The target is a pyridoxamine 5'-phosphate oxidase N-terminal domain-containing protein from Actinomycetes.

Target sequence: MTPTTEFLFRPEDATPMSTDEADLMPWPAAAEQFAAAPKYWLATGRADGRPHVMPVLGVWLGATLAISCRPGSVKGRNLLRDGAGGGGHCVVTAATDLGDLVLEGTARHVTGLARQDAVAAAFAATYDWRFALRDGRIFDDSLPGSPEYAFFEITLAKAFGYGPDGLTATRWRF

Starting minibinder, the first template: SYPAVRAVAERVGVDLDELIEALRHIYRFLSGREPTPDQVDAAFETLLRIFGRPDPAIAVDIVYAMVEEIRDDEQ

Predicted structure:
Amino acid sequence: MTPTTEFLFRPEDATPMSTDEADLMPWPAAAEQFAAAPKYWLATGRADGRPHVMPVLGVWLGATLAISCRPGSVKGRNLLRDGAGGGGHCVVTAATDLGDLVLEGTARHVTGLARQDAVAAAFAATYDWRFALRDGRIFDDSLPGSPEYAFFEITLAKAFGYGPDGLTATRWRF
Amino acid sequence: SYPAVRAVAERVGVDLDELIEALRHIYRFLSGREPTPDQVDAAFETLLRIFGRPDPAIAVDIVYAMVEEIRDDEQ
Repeated sequence: MTPTTEFLFRPEDATPMSTDEADLMPWPAAAEQFAAAPKYWLATGRADGRPHVMPVLGVWLGATLAISCRPGSVKGRNLLRDGAGGGGHCVVTAATDLGDLVLEGTARHVTGLARQDAVAAAFAATYDWRFALRDGRIFDDSLPGSPEYAFFEITLAKAFGYGPDGLTATRWRF
Repeated sequence: SYPAVRAVAERVGVDLDELIEALRHIYRFLSGREPTPDQVDAAFETLLRIFGRPDPAIAVDIVYAMVEEIRDDEQ
């Protein structure tokens, strides 16, 4: 799966800028750097339009990024509210050695049992974060009160990479 | 008392009493019960395992972010 890769800025709109296609960041390199990031920042929208940004952990299942949060948290409520309307729009960012990466996508609440198993396995493999799955409900028994969690899977629509020198910006369209 | 919390507070350079109070706040929120020092320390060890692998400072950041999210929710 290879997205369209292009310069973010036209030559006439940016100073300074690179016009050398070799400077564009290939998606496989960006995806590898994103997957290796130690944490992500998740931006969601409140009902009144005010943004909320919070650190999260994330795991990759092929082309999607999954996150875990308490459904009663601010980010959980934002995603559940918007997802009920057919779109849980969000942004995920990470700083990497190749630059700052920004992912724009739509979060979907993971309710299918097989998909919950796959997400839980990825969290266990990546962070040793182990969830107990009980008939479509998800708990962390290692924390006080066995708090309940929800999984959200983010499908990418666009991504942006801003090189560390400020001269190259790459856009990916999926 | 609080050996894991104390070690990380010293290493990261954050105030020990503030980190303890943040952890007790989270514990009360999640469980509805007042924790003992050993329970606080054990809960923090779990958070370190999950969030502190590359750097224990990330786990401390997560603890403070959780408290702020809880307080925002309580408004």

Every structure and outcome here is a computed prediction of how the two proteins meet, and none has been measured.

## Mutant 1: D72E

D72E, in binder helix 4, ranks higher and becomes the template. Asp72 already forms a salt bridge with target Arg46. Glu72 keeps that pairing and also rests against target Val74. The extra methylene probably lets the side chain cover some nonpolar surface while its carboxylate stays with the arginine.

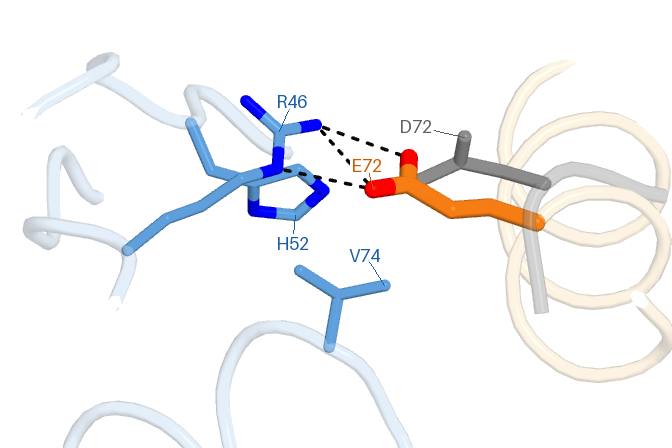
D72E beside target Arg46, His52 and Val74, with the old side chain gray, the new one orange and target residues blue. Each close-up shows one of several predicted models, with close polar atoms joined by dashes; the text goes by what most predictions agree on, which may be fewer bonds.

## Mutant 2: T46K/A65W

With T46K in helix 3 and A65W in helix 4, the modelled interaction gets much weaker. Thr46 lies against target Ser142 and Leu143; Lys46 hydrogen-bonds to the Ser142 backbone but leaves Leu143. Trp65 adds target Trp41 to alanine's partners, Met54 and Pro55, while binder Ala43 loses target Pro144. Either larger side chain could disturb the fit despite its new contact. Neither is kept.

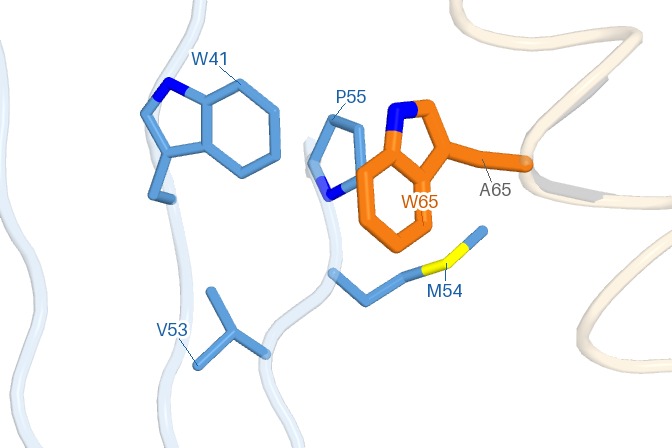
A65W with target Trp41, Val53, Met54 and Pro55.

## Mutant 3: D61L/I62F

D61L/I62F, both in helix 4, ranks far higher and is carried forward. Leu61 trades aspartate's salt bridge to target Lys39 for packing against Lys39, Trp41 and Pro55. Where Ile62 meets only target Pro55, Phe62 spreads across Lys39, Pro55, Val56 and Leu57. Binder Leu47 also gains target Leu143, and binder Glu69 gains target His52. Fuller burial of this largely nonpolar strand surface is the likely benefit, though the two mutations cannot be credited separately.

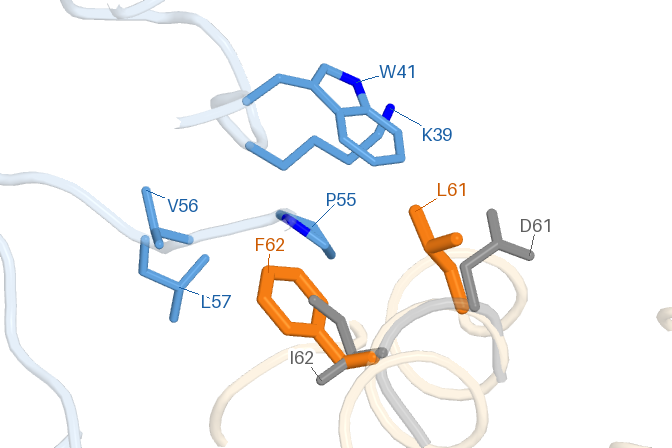
D61L/I62F with target Lys39, Trp41, Pro55, Val56 and Leu57.

## Mutant 4: I70V

I70V in helix 4 leaves the ranking about the same, so the template stands. Binder Ile70 only grazes target Arg70, and the shorter valine has no lasting partner. Binder Glu69 loses its packing with target His52 and Val74 and its hydrogen bond to the Lys75 backbone, at no evident cost. Binder position 70 seems peripheral.

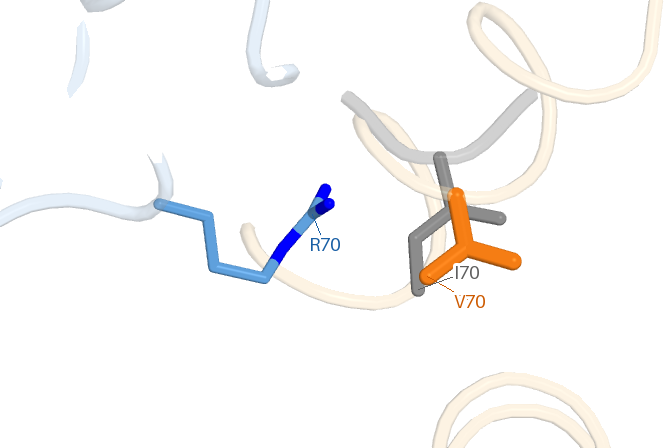
I70V near target Arg70.

## Mutant 5: S31K/R49E

S31K in helix 2 with R49E in helix 3 ranks far lower and is dropped. In the template, Ser31 sits against target Pro144 and Arg49 pairs with target Asp128. The mutant cannot be placed reliably on the target, so its contacts are unknown. Glutamate might repel Asp128, and lysine might crowd Pro144.

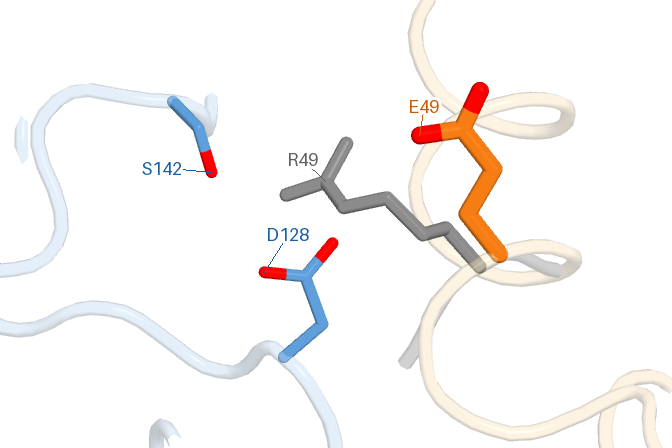
R49E overlaid on the template's pose, with target Asp128 and Ser142.

## Mutant 6: L30M/R53Q

The modelled interaction is essentially unchanged by L30M in helix 2 and R53Q in the loop after helix 3, and neither is adopted. Leu30 nestles against target Pro144 and Pro147, whereas Met30 only brushes them and their neighbours. Arg53 skims target Pro38 and Thr126 through Asp128; Gln53 skims just Pro38. Methionine's similar hydrophobicity and the looseness of the arginine's contacts may account for the tolerance.

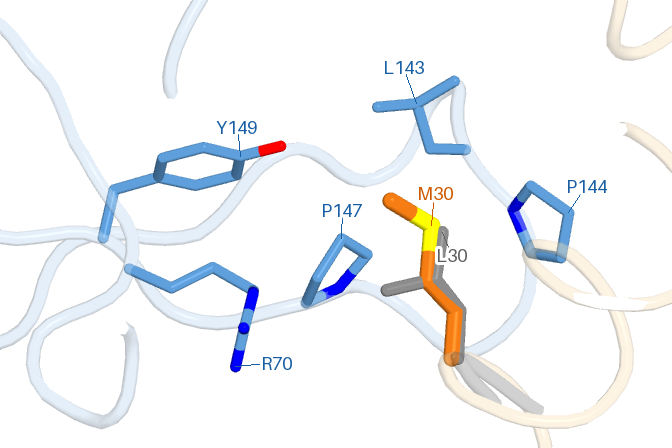
L30M with target Arg70, Leu143, Pro144, Pro147 and Tyr149.

## Mutant 7: E69Q/D73H

E69Q/D73H, near the end of helix 4, ranks lower and is set aside. Glu69 forms a salt bridge with target Lys75 and hydrogen-bonds to the Val74 and Lys75 backbone. Gln69 has a hydrogen bond to Lys75, but no charge pairing and less packing. Asp73 bridges to target Arg70 and Arg77, while His73 hardly reaches Gly72 and Arg77. Binder Phe29 also loses target Arg70. This basic patch appears to prefer acidic partners, although each mutation's share is unresolved.

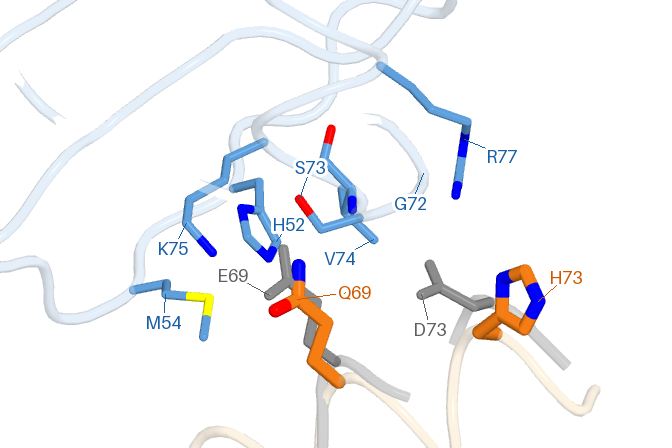
E69Q/D73H with target His52, Met54, Gly72, Ser73, Val74, Lys75 and Arg77.

## Mutant 8: F62W

F62W in helix 4 makes the modelled interaction much weaker, and Phe62 stays. Trp62 holds on to target Pro55 but gives up Lys39, Val56 and Leu57. Binder Leu47, Leu61 and Glu69 lose target Leu143, Pro55 and His52, respectively. The indole seems to fit poorly where the phenyl ring lies, unsettling other parts of the interface too.

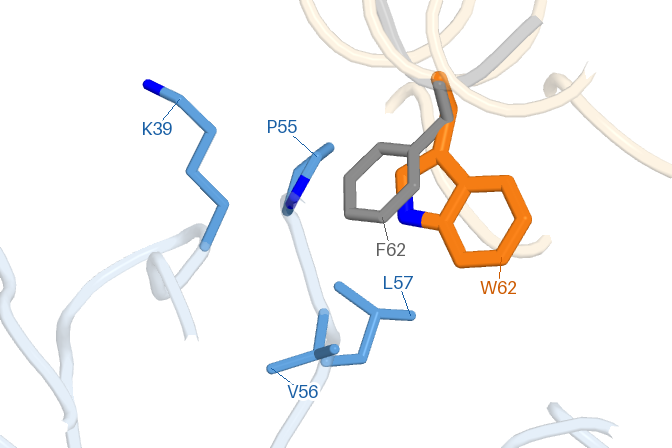
F62W with target Lys39, Pro55, Val56 and Leu57.

## Mutant 9: R49L

R49L in helix 3 ranks lower and is not kept. The salt bridge from Arg49 to target Asp128 disappears, and leucine makes only glancing contact with target Tyr127 and Asp128. As a single mutation, this isolates a contribution from Arg49, most likely through its positive charge and long reach.

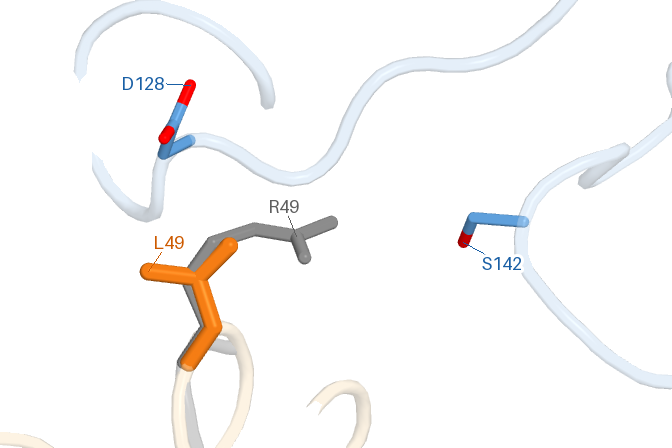
R49L with target Asp128 and Ser142.

## Mutant 10: M66V/E72W

The modelled interaction gets weaker with M66V/E72W in helix 4, leaving the template as it is. Binder residue 66 is at the fringe of target Met54 as either methionine or valine. Trp72 loses glutamate's hold on target Arg46 and Val74 and finds no stable replacement. Binder Leu47 slips from target Leu143, and binder Glu69 from target His52 and the Lys75 backbone. The lost salt bridge is a plausible cause, but valine's poorer helix propensity could also matter.

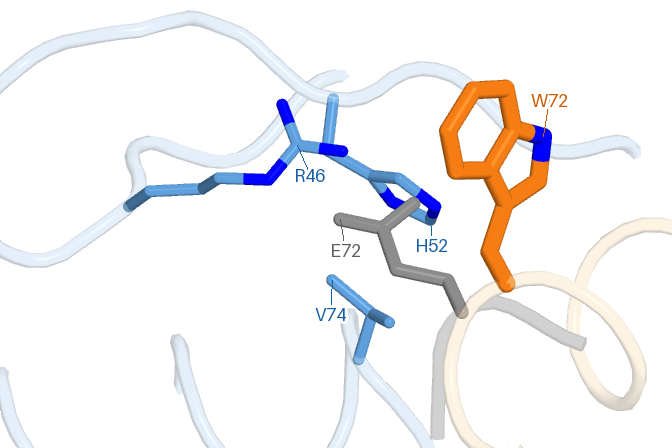
E72W with target Arg46, His52 and Val74.

## Mutant 11: F51Y/D73E

F51Y in helix 3 with D73E in helix 4 ranks higher, giving a new template. Tyr51 keeps phenylalanine's contact with target Leu57 but not Trp129. Binder Glu73 retains the salt bridge to target Arg70, gives up Arg77 and settles against target Ser73. Elsewhere, binder Arg49 gains a hydrogen bond to target Ser142, and binder Leu61 leaves target Pro55. These mixed changes do not clearly explain the improvement or assign it to either mutation.

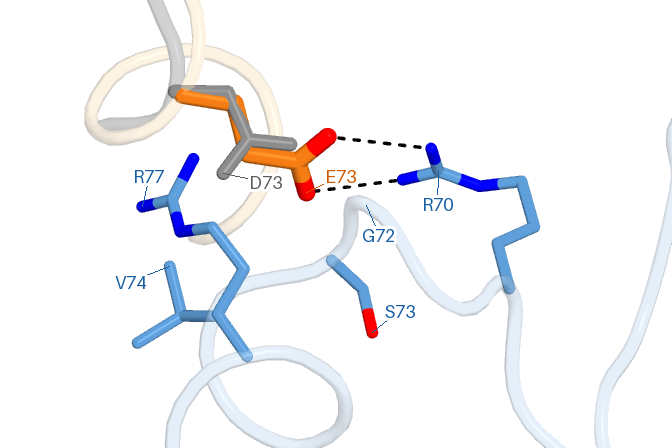
D73E with target Arg70, Gly72, Ser73, Val74 and Arg77.

## Mutant 12: R53W/I58D

R53W in the loop and I58D in helix 4 together rank about level with the template, which is retained. Arg53 here hydrogen-bonds to the backbone of target Tyr127; Trp53 makes no persistent contact. Ile58 leans on target Pro38 and Lys39, whereas Asp58 keeps only Lys39 and adds a salt bridge to it. Binder Arg49 loses its bond to target Ser142 but also escapes the like charge of target Arg130. Gains and losses may cancel.

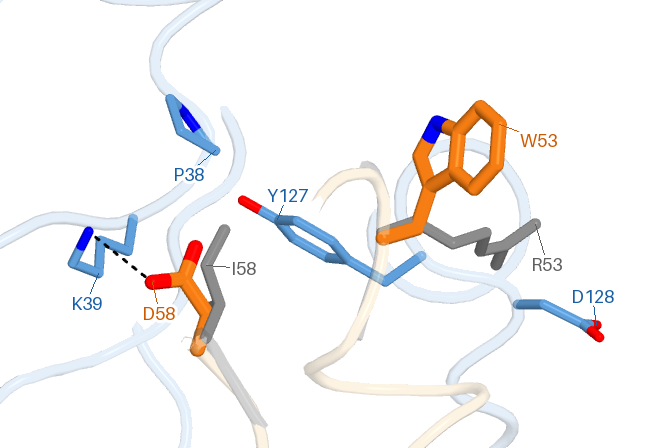
R53W/I58D with target Pro38, Lys39, Tyr127 and Asp128.

## Mutant 13: F62W

On the template carrying Tyr51 and Glu73, F62W ranks lower and is discarded. This time Trp62 covers target Pro55, Val56 and Leu57, losing only Lys39. Binder Leu61 shifts from target Trp41 to Pro55, and binder Leu47 again loses target Leu143. Better preserved packing may explain why the penalty is milder than in mutant 8, but both backgrounds favor phenylalanine.

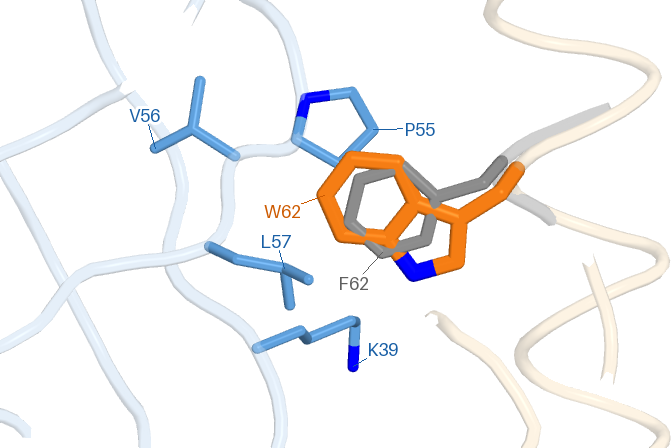
F62W beside target Lys39, Pro55, Val56 and Leu57.

## Mutant 14: T46G/I70W

Combining T46G in helix 3 with I70W in helix 4 weakens the modelled interaction, so neither goes forward. Gly46 has no side chain to replace threonine against target Ser142 and Leu143, and neighbouring binder Leu47 loses Leu143 as well. Binder Trp70 does lie against target Arg70, which isoleucine only grazes, and binder Arg49 is no longer close to target Arg130. Lost packing and glycine's flexibility may outweigh those changes, though a cost from tryptophan is not excluded.

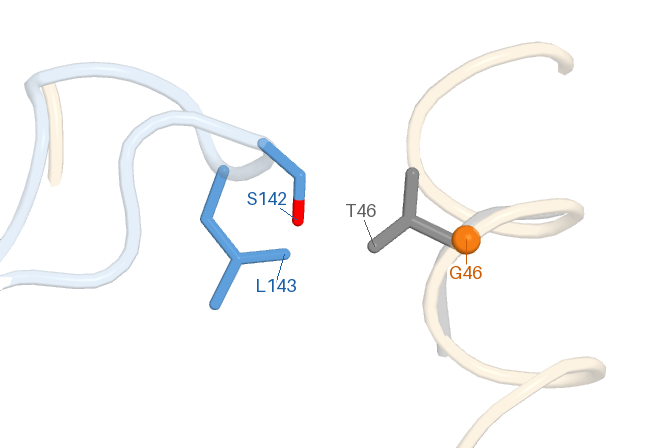
T46G with target Ser142 and Leu143.

## Mutant 15: F29A

F29A in helix 2 makes no clear difference to the ranking, and the template keeps Phe29. Alanine loses the ring's contact with target Arg70. Meanwhile, binder Thr46 and Glu73 gain hydrogen bonds to the target backbone at Ser142 and Val74, respectively. The ring may contribute little, or the new bonds may compensate.

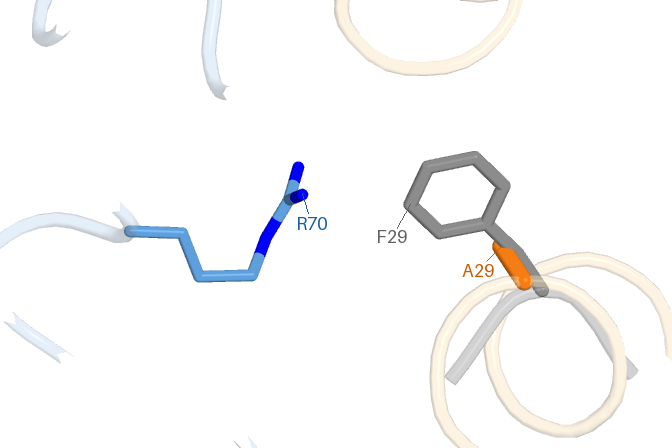
F29A near target Arg70.

## Mutant 16: S31L/R49Y

S31L/R49Y, in helices 2 and 3, ranks far lower and is rejected. The template's Ser31 touches target Pro144, and its Arg49 engages target Asp128 through both side chain and backbone while hydrogen-bonding to Ser142. The prediction gives no dependable arrangement for the mutant. As in mutant 5, a larger residue at 31 accompanies loss of the arginine. Both fare worse than R49L, which hints at crowding at 31, but the replacements at 49 differ and Ser31 is never changed alone.

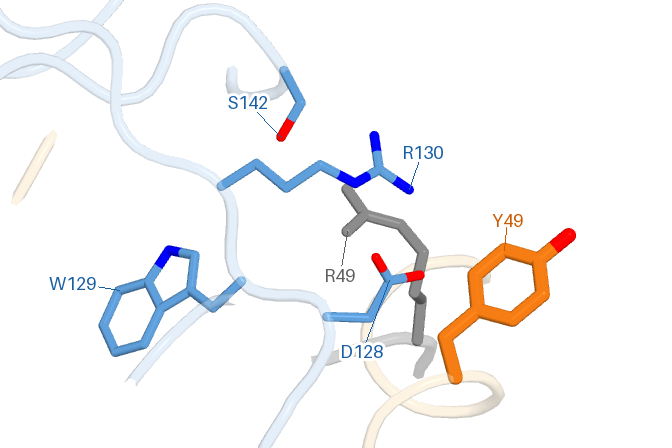
R49Y overlaid on the template's pose, with target Asp128, Trp129, Arg130 and Ser142.

## The resulting design

Mutant 11 is the best of the series. It carries F51Y/D61L/I62F/D72E/D73E and ranks far higher than the start, with a confidently predicted interface.

Final sequence: SYPAVRAVAERVGVDLDELIEALRHIYRFLSGREPTPDQVDAAFETLLRIYGRPDPAIAVLFVYAMVEEIREEEQ

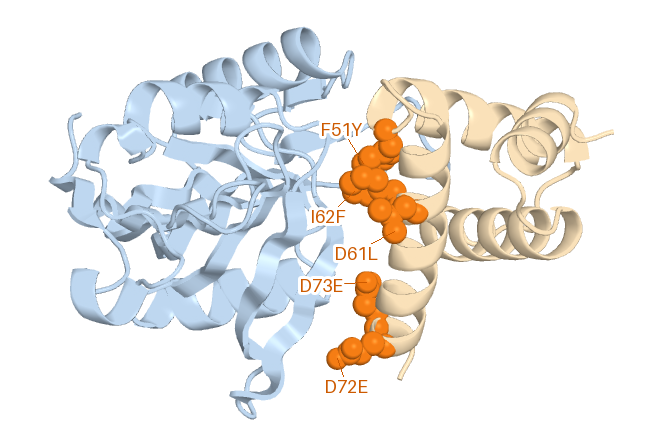
The whole final complex, with the target pale blue, the binder pale orange and side chains that differ from the start as orange spheres.

## What the target wants

The predictions favor hydrophobic side chains on helix 4 over target Lys39, Trp41 and Pro55 through Leu57. Binder Leu61 and Phe62 together give the largest gain, while tryptophan at 62 ranks lower in both backgrounds. Farther along, acids are favored: binder Glu69, Glu72 and Glu73 pair with target Lys75, Arg46 and Arg70, respectively.

On helix 3, the predictions favor arginine at 49, facing target Asp128. Binder Thr46 and Leu47, with Ser31 from helix 2, line the target loop from Ser142 to Pro144. Keeping serine at 31, threonine at 46 and alanine at 65 looks safest, though that evidence comes from paired mutations, as does the support for Tyr51. Binder positions 29, 30, 53 and 58 tolerate the substitutions tried, and 70 accepts valine.

The changes to avoid, on these predictions, are removing the charged partners of the target's Asp128 and basic patch, and adding bulk where the binder already fits closely.